# Residue swaps in a nanobody designed against a YheU family protein

The starting design was a 116-residue nanobody (VHH), set against a YheU family protein from a Bdellovibrionales bacterium.

Target sequence, possibly one domain of the protein: MLAITNGNKKDEEYLEIPRARISSPALSSLIEEFILREGTDYGHTETSLEEKKRVVYKQLDSGRVKIVYSLTTQNTTLILSEDLARL

Starting nanobody: QVQLQESGGGLVQPGGSLRLSCAASGDISNSLLVGWYRQSPGKQRELVATIFDGGDPYHVYSVKGRFTISRENAKNAWYLQMNSLKPEDTGVYYCHALLGPLYNSWGQGTQVTVSS

Predicted complex (target, then binder):
């Protein structure tokens, strides 16, 4: 059963997408798109895309990061579990 | 490309009912979620209801208890039963499908007008 964040939060609502519903190639593409679009660096500027992806995969494995669909922006993205819990 | 087409919109009096249908041109059985959005005049498009693969429906607070989303994968279709309609439910209703994490598909919209 997939948990849905309640609509009591500010202006954003998310639906968690179980990792198991996403194929490995699609997950890889999602992670790459997230890294490139956000410009966020989980490491140093010298860090390769592949190294950044490995960090994200580890965060997904540990549950620190979740895959979500934003109902307000109509996109799929990654969010820290602690941020999802605050919402 | 999967195409979505809404039907069932129209004019109805307050307290009345409508049933919206969305037909998809291709297989939706592996979709992540499907749903309904609406856009009222002068406002941004907003979520109405969505249903996850596995049948866990979600309805926004303003329609909970009045609207019911349902899904028929065998027919590549999903529905929005709208009961106890109010003037504030007036708007263009769009069906939506998330067919992969980066693959959204949208219908063209159907008008729902709730007026005396």
């Amino acid at each position: 059963m997939l948990a849905i964040t309640n609509g009591n939060k500010k202006d954003e609502e998310y639906l968690e997408i179980p990792r198991a519903r996403i194929s490995s190639p699609a997950l890889s593409s999602l992670i790459e798109e997230f890294i490139l679009r956000e410009g966020t660096d989980y490491g140093h500027t010298e860090t390769s895309l592949e190294e950044k992806k490995r960090v994200v995969y580890k965060q997904l494995d540990s549950g620190r990061v979740k895959i979500v669909y934003s109902l307000t922006t109509q996109n799929t993205t990654l969010i820290l579990s602690e941020d999802l819990a605050r919402l | 490309q999967v195409q979505l087409q809404e039907s069932g919109g129209g004019l109805v009096q307050p307290g009345g009912s409508l049933r919206l249908s969305c037909a998809a041109s291709g297989d939706i059985s592996n979709s992540l979620l499907v749903g309904w959005y609406r856009q009222s005049p002068g406002k941004q498009r907003e979520l109405v209801a969505t249903i996850f693969d596995g049948g866990d429906p979600y309805h926004v607070y303003s329609v909970k208890g009045r609207f019911t989303i349902s899904r028929e994968n065998a027919k590549n279709a999903w529905y929005l039963q709208m009961n106890s309609l109010k003037p504030e439910d007036t708007g263009v209703y769009y069906c939506h499908a998330l067919l992969g994490p980066l693959y959204n598909s949208w219908g063209q919209g159907t008008q729902v007008t709730v007026s005396s």

Numbering runs sequentially along each chain and follows no antibody scheme. All structures and binding changes here were computed, and none was measured in the lab.

The binder's CDR1 placed Leu32 against target Ile17 and Arg21, while CDR2 covered target Leu15, Ile17 and Pro18. Binder Leu33, His96, Leu98 and Asn104 gathered around Tyr69 on a target strand, and the tip of CDR3 reached the helical Ala26 and Leu30. Framework residues lay against target Leu71 and Gln74. Each trial began from the best design up to that point, called the working design.

## Trial 1: D53S

Under D53S, predicted binding to the target was better. Asp53 in CDR2 had only grazed target Arg21, whereas Ser53 hydrogen-bonded to it through the backbone. Binder Phe52 lost its contact with target Ile17. The smaller, neutral residue may have let the loop settle closer, and the swap was kept.

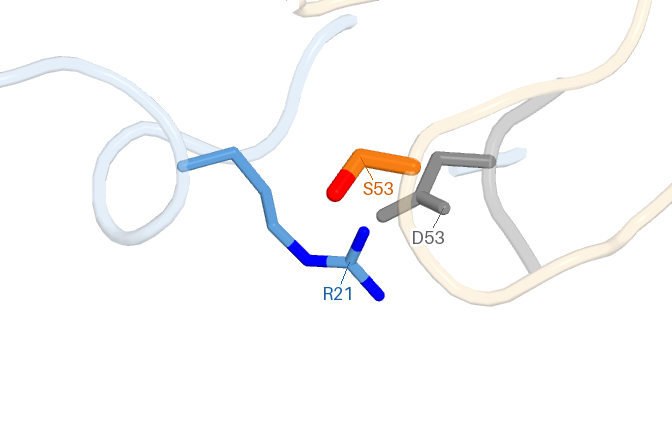
D53S beside target Arg21, with the old side chain gray, the new one orange and target residues blue. Throughout, dashed lines are the polar contacts of just the one model drawn; some don't hold up in repeat predictions, and the text doesn't count them.

## Trial 2: L32R and F52Y

Introduced together, L32R and F52Y gave a severely compromised predicted affinity. Leu32 had rested on target Ile17 and Arg21, and Phe52 on target Met1 and Leu15. The variant could not be placed reliably. A positive charge beside Arg21 is a plausible culprit, but the added tyrosine hydroxyl could also have mattered. Both swaps were dropped.

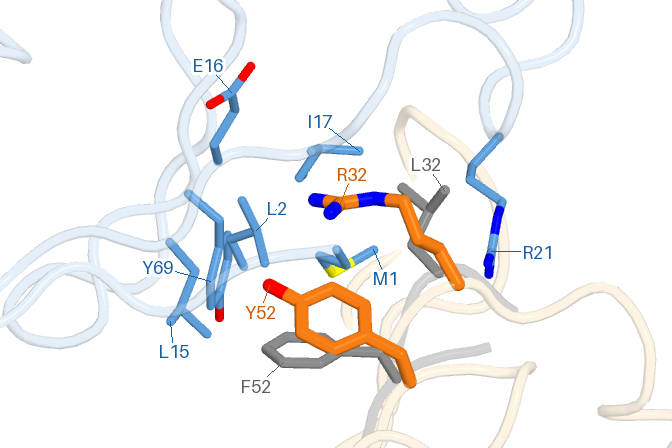
L32R and F52Y laid onto the earlier pose, near target Met1, Leu15, Ile17 and Arg21.

## Trial 3: F52M and N104D

The F52M and N104D variant was predicted to bind less avidly than the working design. It traded the ring lying on target Met1 and Leu15 for a flexible chain. It also removed the side-chain hydrogen-bond donor from CDR3's Asn104, which had bonded to target Tyr69 and the Gln74 backbone. With no dependable pose, neither change could be singled out, and neither was kept.

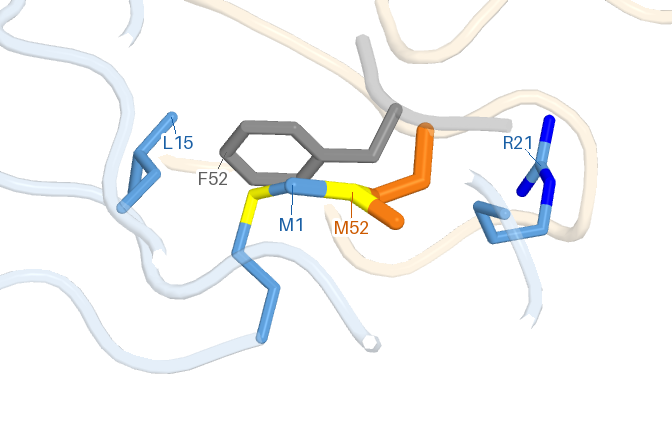
F52M with target Met1, Leu15 and Arg21.

## Trial 4: L32S

Once L32S was in the sequence, expected affinity was much lower. Serine is too short and polar to reproduce leucine's packing against target Ile17 and Arg21, and the model found no convincing pose. This lone swap suggested that the interface relied on a hydrophobic side chain here, so Leu32 stayed.

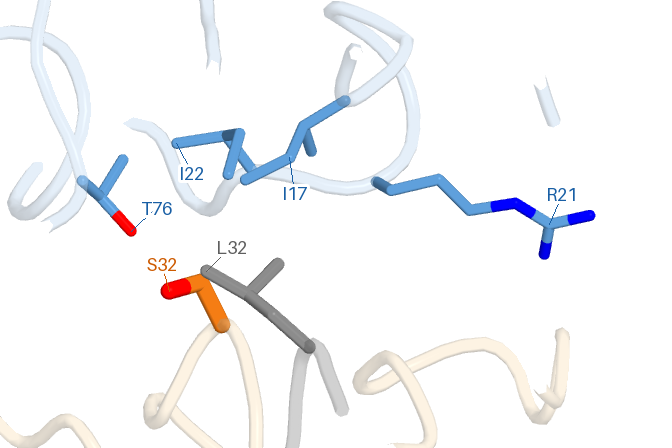
L32S among target Ile17, Arg21, Ile22 and Thr76.

## Trial 5: L98N and L102R

Under L98N and L102R, both in CDR3, modelled binding improved. Asn98 retained leucine's packing on target Tyr69 and added hydrogen bonds to target Thr76 and the Gln74 backbone. Leu102 had lain on target Ser29, Leu30 and Glu33, while Arg102 lay against Asn75 and Arg37, despite the latter's like charge.

The whole pose shifted. Binder Leu32 moved from target Ile17 and Arg21 to Ile22 and Ala26, and binder His96 lost its hydrogen bond to target Tyr69. An amide suited to the polar strand is an appealing explanation, but the swaps were not tested separately. Both were carried forward.

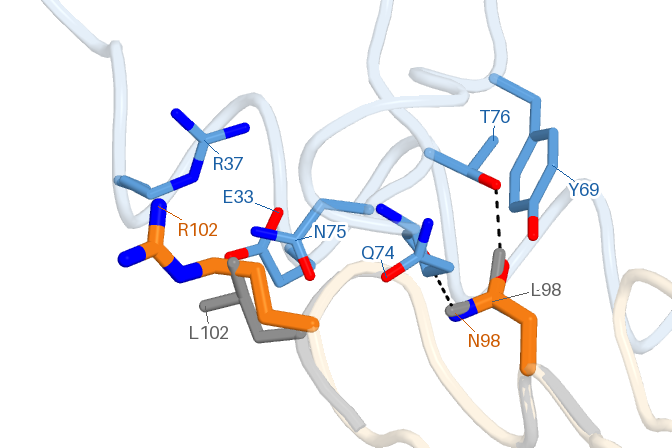
L98N and L102R, with the old binder laid onto the new pose, near target Arg37, Tyr69, Gln74, Asn75 and Thr76.

## Trial 6: L33V

Introduced into CDR1, L33V sharply reduced predicted affinity. Valine still touched target Tyr69, but binder Asn98 lost its hold on that ring and on the target's Gln74 backbone, gaining a bond to the Thr76 backbone instead. The shorter, β-branched side chain probably disturbed the packing around it. Leu33 was retained.

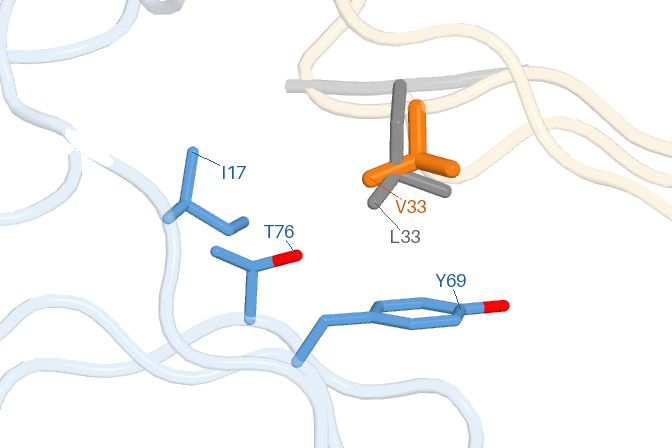
L33V with target Ile17, Tyr69 and Thr76.

## Trial 7: P101A

The P101A variant was expected to bind more avidly than the working design. Pro101 in CDR3 had packed on target Leu30 and Glu33 and made a backbone-to-backbone hydrogen bond with Thr76. Alanine gave up Leu30, kept the rest and added a bond from its backbone to Glu33. Proline lacks a backbone NH, so supplying one probably helped. Ala101 joined the working design.

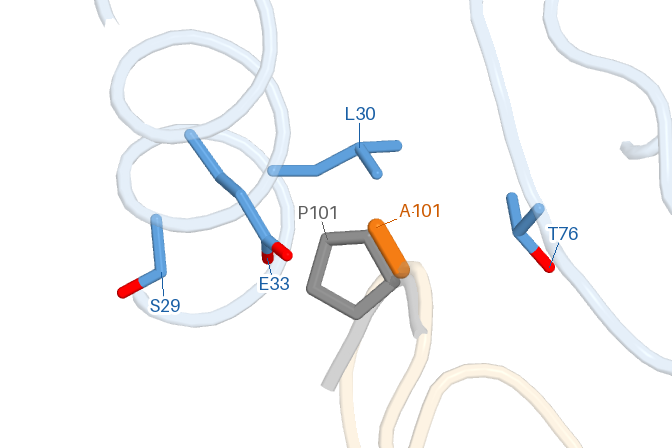
P101A with target Ser29, Leu30, Glu33 and Thr76.

## Trial 8: L33F

With L33F in the sequence, computed affinity fell steeply. The ring reached target Ile17 as well as Tyr69, but its neighbors rearranged. Binder Tyr37 lost its hydrogen bond to target Tyr69 and binder Leu47 left target Leu71, though other contacts formed. Taken with the valine result, this suggested a space fitted closely to leucine. The swap was discarded.

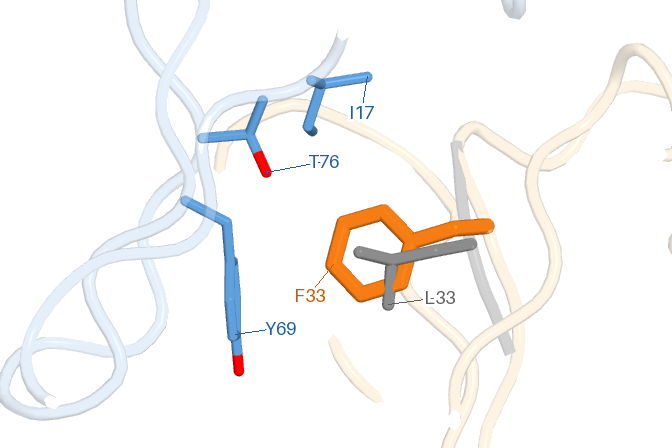
L33F with target Ile17, Tyr69 and Thr76.

## Trial 9: A101G and Y103E

Under A101G and Y103E, predicted binding was worse. Gly101 kept the backbone bond with target Thr76 but lost both the packing and the hydrogen bond to Glu33. Binder position 103 made no consistent target contact as either residue. A more flexible loop could explain the decline, although the added negative charge could not be ruled out. The pair was dropped.

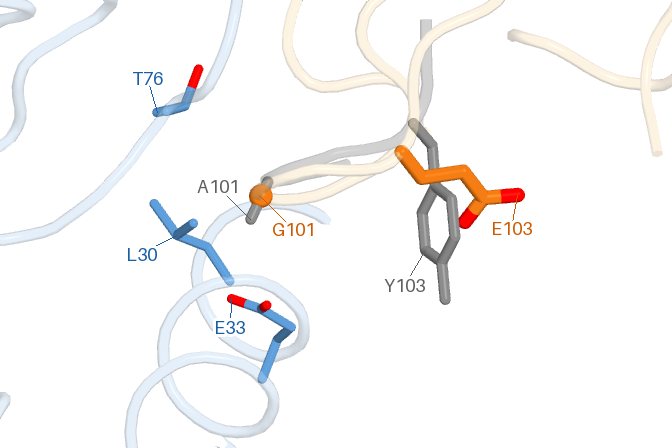
A101G and Y103E, shown with target Leu30, Glu33 and Thr76.

## Trial 10: Y58M

Introduced into CDR2, Y58M left predicted affinity about the same. Tyr58 had covered target Met1, Ala3 and Leu15, whereas methionine touched only Leu15. Binder Phe52 also lost target Met1, so these contacts with the target's N-terminus seemed to contribute little. The working design kept Tyr58.

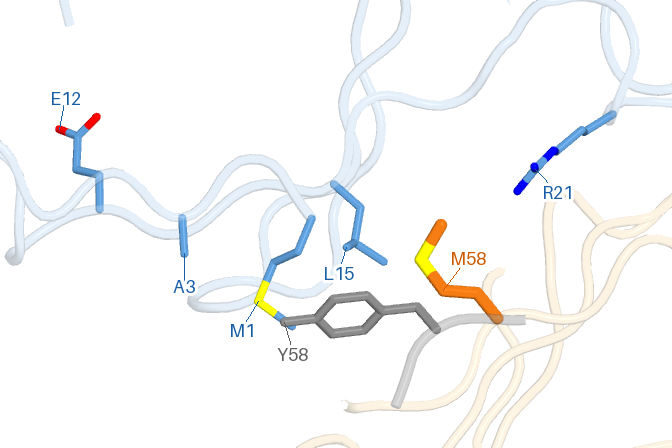
Y58M near target Met1, Ala3 and Leu15.

## Trial 11: S29R and N104Q

The S29R and N104Q variant was predicted to bind far less avidly than the working design. Binder position 29 made no lasting target contact before or after. Gln104 kept asparagine's contacts with target Gln74 and added hydrogen bonds to Asn75 and the Thr73 backbone, while binder His96 switched from packing on target Tyr69 to hydrogen-bonding with it. These contacts did not explain so large a loss. Neither swap was kept.

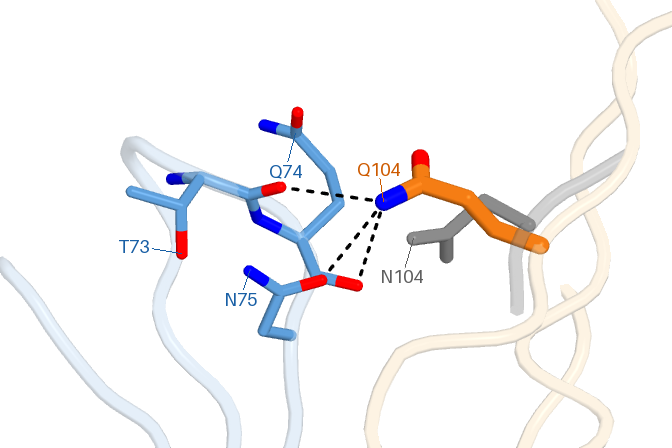
N104Q beside target Thr73, Gln74 and Asn75.

## Trial 12: L33S and S53P

Once L33S and S53P were in place, expected affinity was far lower. The swaps removed the leucine packed on target Tyr69 and the serine bonded to the target's Arg21 backbone, and no trustworthy pose emerged. Earlier results at binder position 33 made L33S a suspect, but proline might also have distorted CDR2. Both were abandoned.

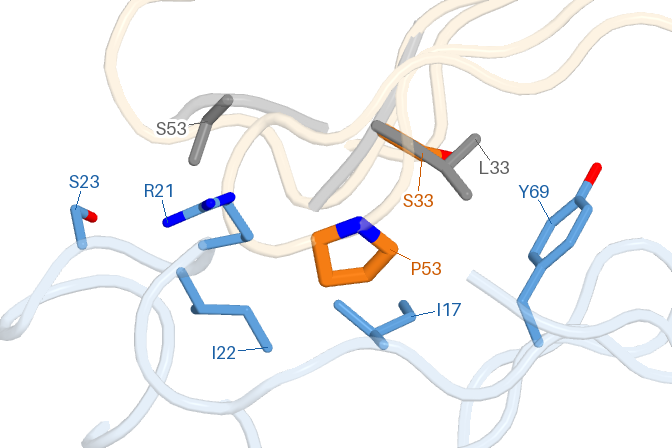
L33S and S53P laid onto the earlier pose, near target Ile17, Arg21, Ser23 and Tyr69.

## Trial 13: N104S

Under N104S, modelled binding was weaker. Serine preserved the hydrogen bond to the target's Gln74 backbone but no longer packed against that residue. Binder His96 gained a bond to target Tyr69, evidently without making up the difference. Asparagine seemed to offer a better combination of reach and polarity, and it stayed.

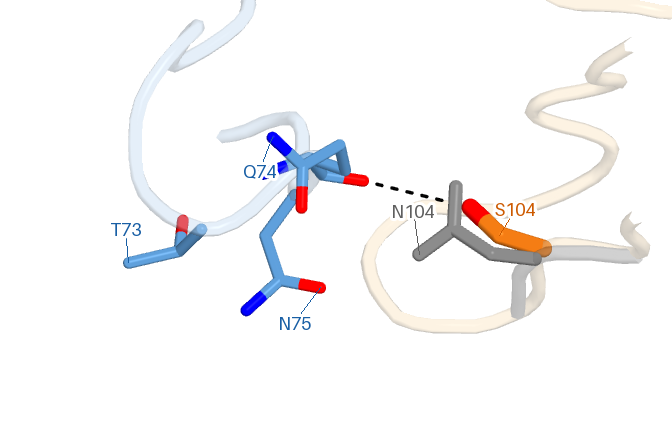
N104S beside target Thr73, Gln74 and Asn75.

## Trial 14: P57T and G100S

Introduced together, P57T and G100S improved predicted affinity. Gly100 in CDR3 had only brushed target Glu33, whereas Ser100 hydrogen-bonded to it, a natural pairing of hydroxyl and carboxylate. In CDR2, position 57 exchanged a glancing contact with target Met1 for one with Arg21. Binder Ser53 gained a bond to target Ser23 as binder Asn30 lost one. Either swap could have contributed, and both were adopted.

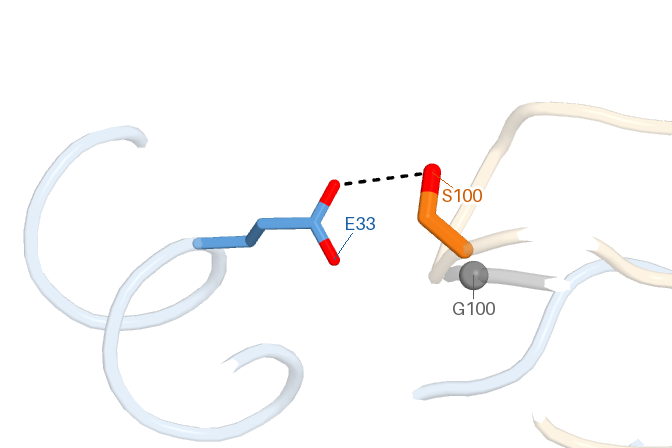
G100S beside target Glu33.

## Trial 15: G54F

The G54F variant was expected to bind much less avidly than the working design. Gly54 in CDR2 had made a backbone-to-backbone hydrogen bond with target Arg21. Phenylalanine replaced this with packing along target Ala20 through Ser23, and binder Leu32 slid from target Ala26 and Leu30 to Ile22. The ring may have prevented the close approach that glycine allowed, so Gly54 remained.

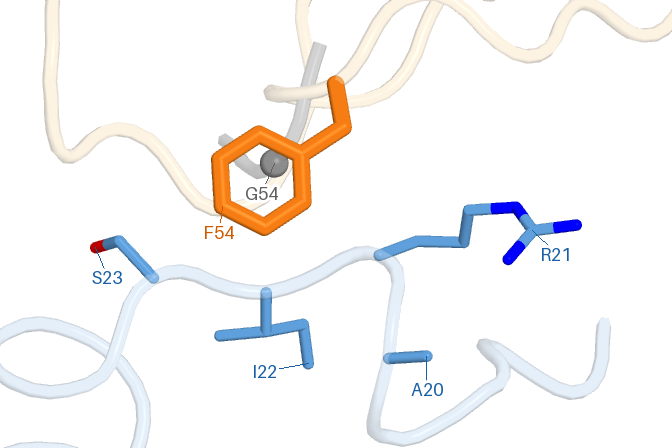
G54F against target Ala20, Arg21, Ile22 and Ser23.

## Trial 16: L32W

With L32W in the sequence, predicted affinity dropped sharply. Leu32 had by now settled against target Ala26, Leu30 and Thr76, and the tryptophan variant had no reliable pose. Since serine had also fared badly in the earlier pose, this position appeared to need moderate size as well as hydrophobicity. Leucine was kept.

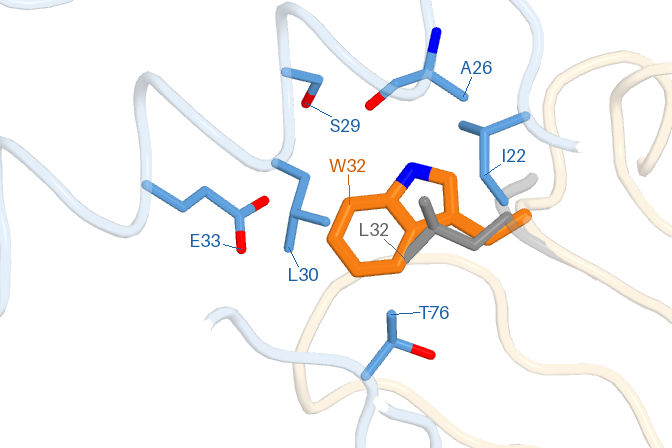
L32W near target Ile22, Ala26, Leu30 and Thr76.

## Trial 17: A101W

Under A101W, computed binding was much worse. Tryptophan kept alanine's backbone bonds to target Glu33 and Thr76 and added packing on Phe34, Arg37 and Thr77, while binder Arg102 lost its contact with target Arg37. Crowding at the loop tip is a possible cause, though the contacts alone did not account for the size of the loss. Ala101 stayed.

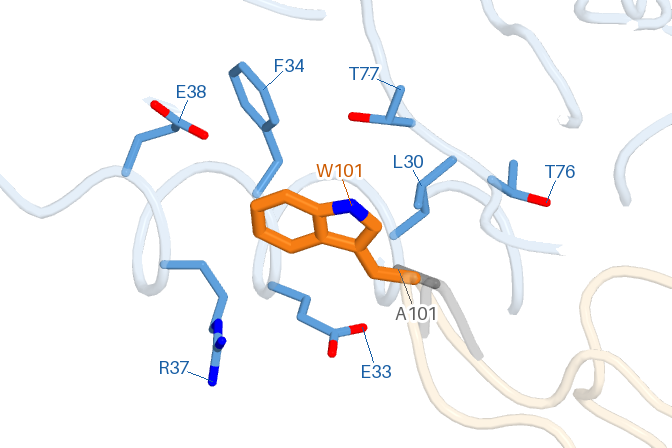
A101W among target Glu33, Phe34, Arg37, Thr76 and Thr77.

## The final design

The best design came from trial 14 and carried D53S, P57T, L98N, G100S, A101 in place of proline, and L102R. It had a confidently modelled interface and was predicted to bind far better than the start.

Final nanobody: QVQLQESGGGLVQPGGSLRLSCAASGDISNSLLVGWYRQSPGKQRELVATIFSGGDTYHVYSVKGRFTISRENAKNAWYLQMNSLKPEDTGVYYCHANLSARYNSWGQGTQVTVSS

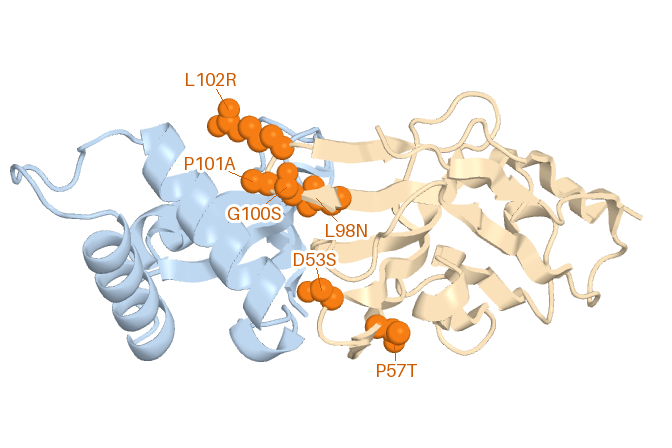
The final complex, with the target pale blue, the binder pale orange and the side chains that differ from the start as orange spheres.

## What this target wants from a binder

The predictions favored leucine at two CDR1 positions: Leu32 against target Ala26, Leu30 and Thr76, and Leu33 against target Tyr69. Smaller and larger replacements both did badly.

In CDR3, they favored compact residues able to hydrogen-bond. Binder Asn98 and Asn104 engaged the target strand from Gln74 to Thr76, while binder Ser100 and the Ala101 backbone met target Glu33. Asn98, Ser100 and Arg102 each arrived with another swap, so their individual value remained uncertain.

In CDR2, the models preferred small residues, Ser53 and Gly54, beside target Arg21 to Ser23. Binder position 58 tolerated methionine, and Phe52 was never changed alone.

Above all, the predictions argued against adding bulk at binder positions 32, 33, 54 and 101, or trimming 32, 33 and 104. Large aromatic side chains often touched more of the target, yet the predicted binding was much weaker.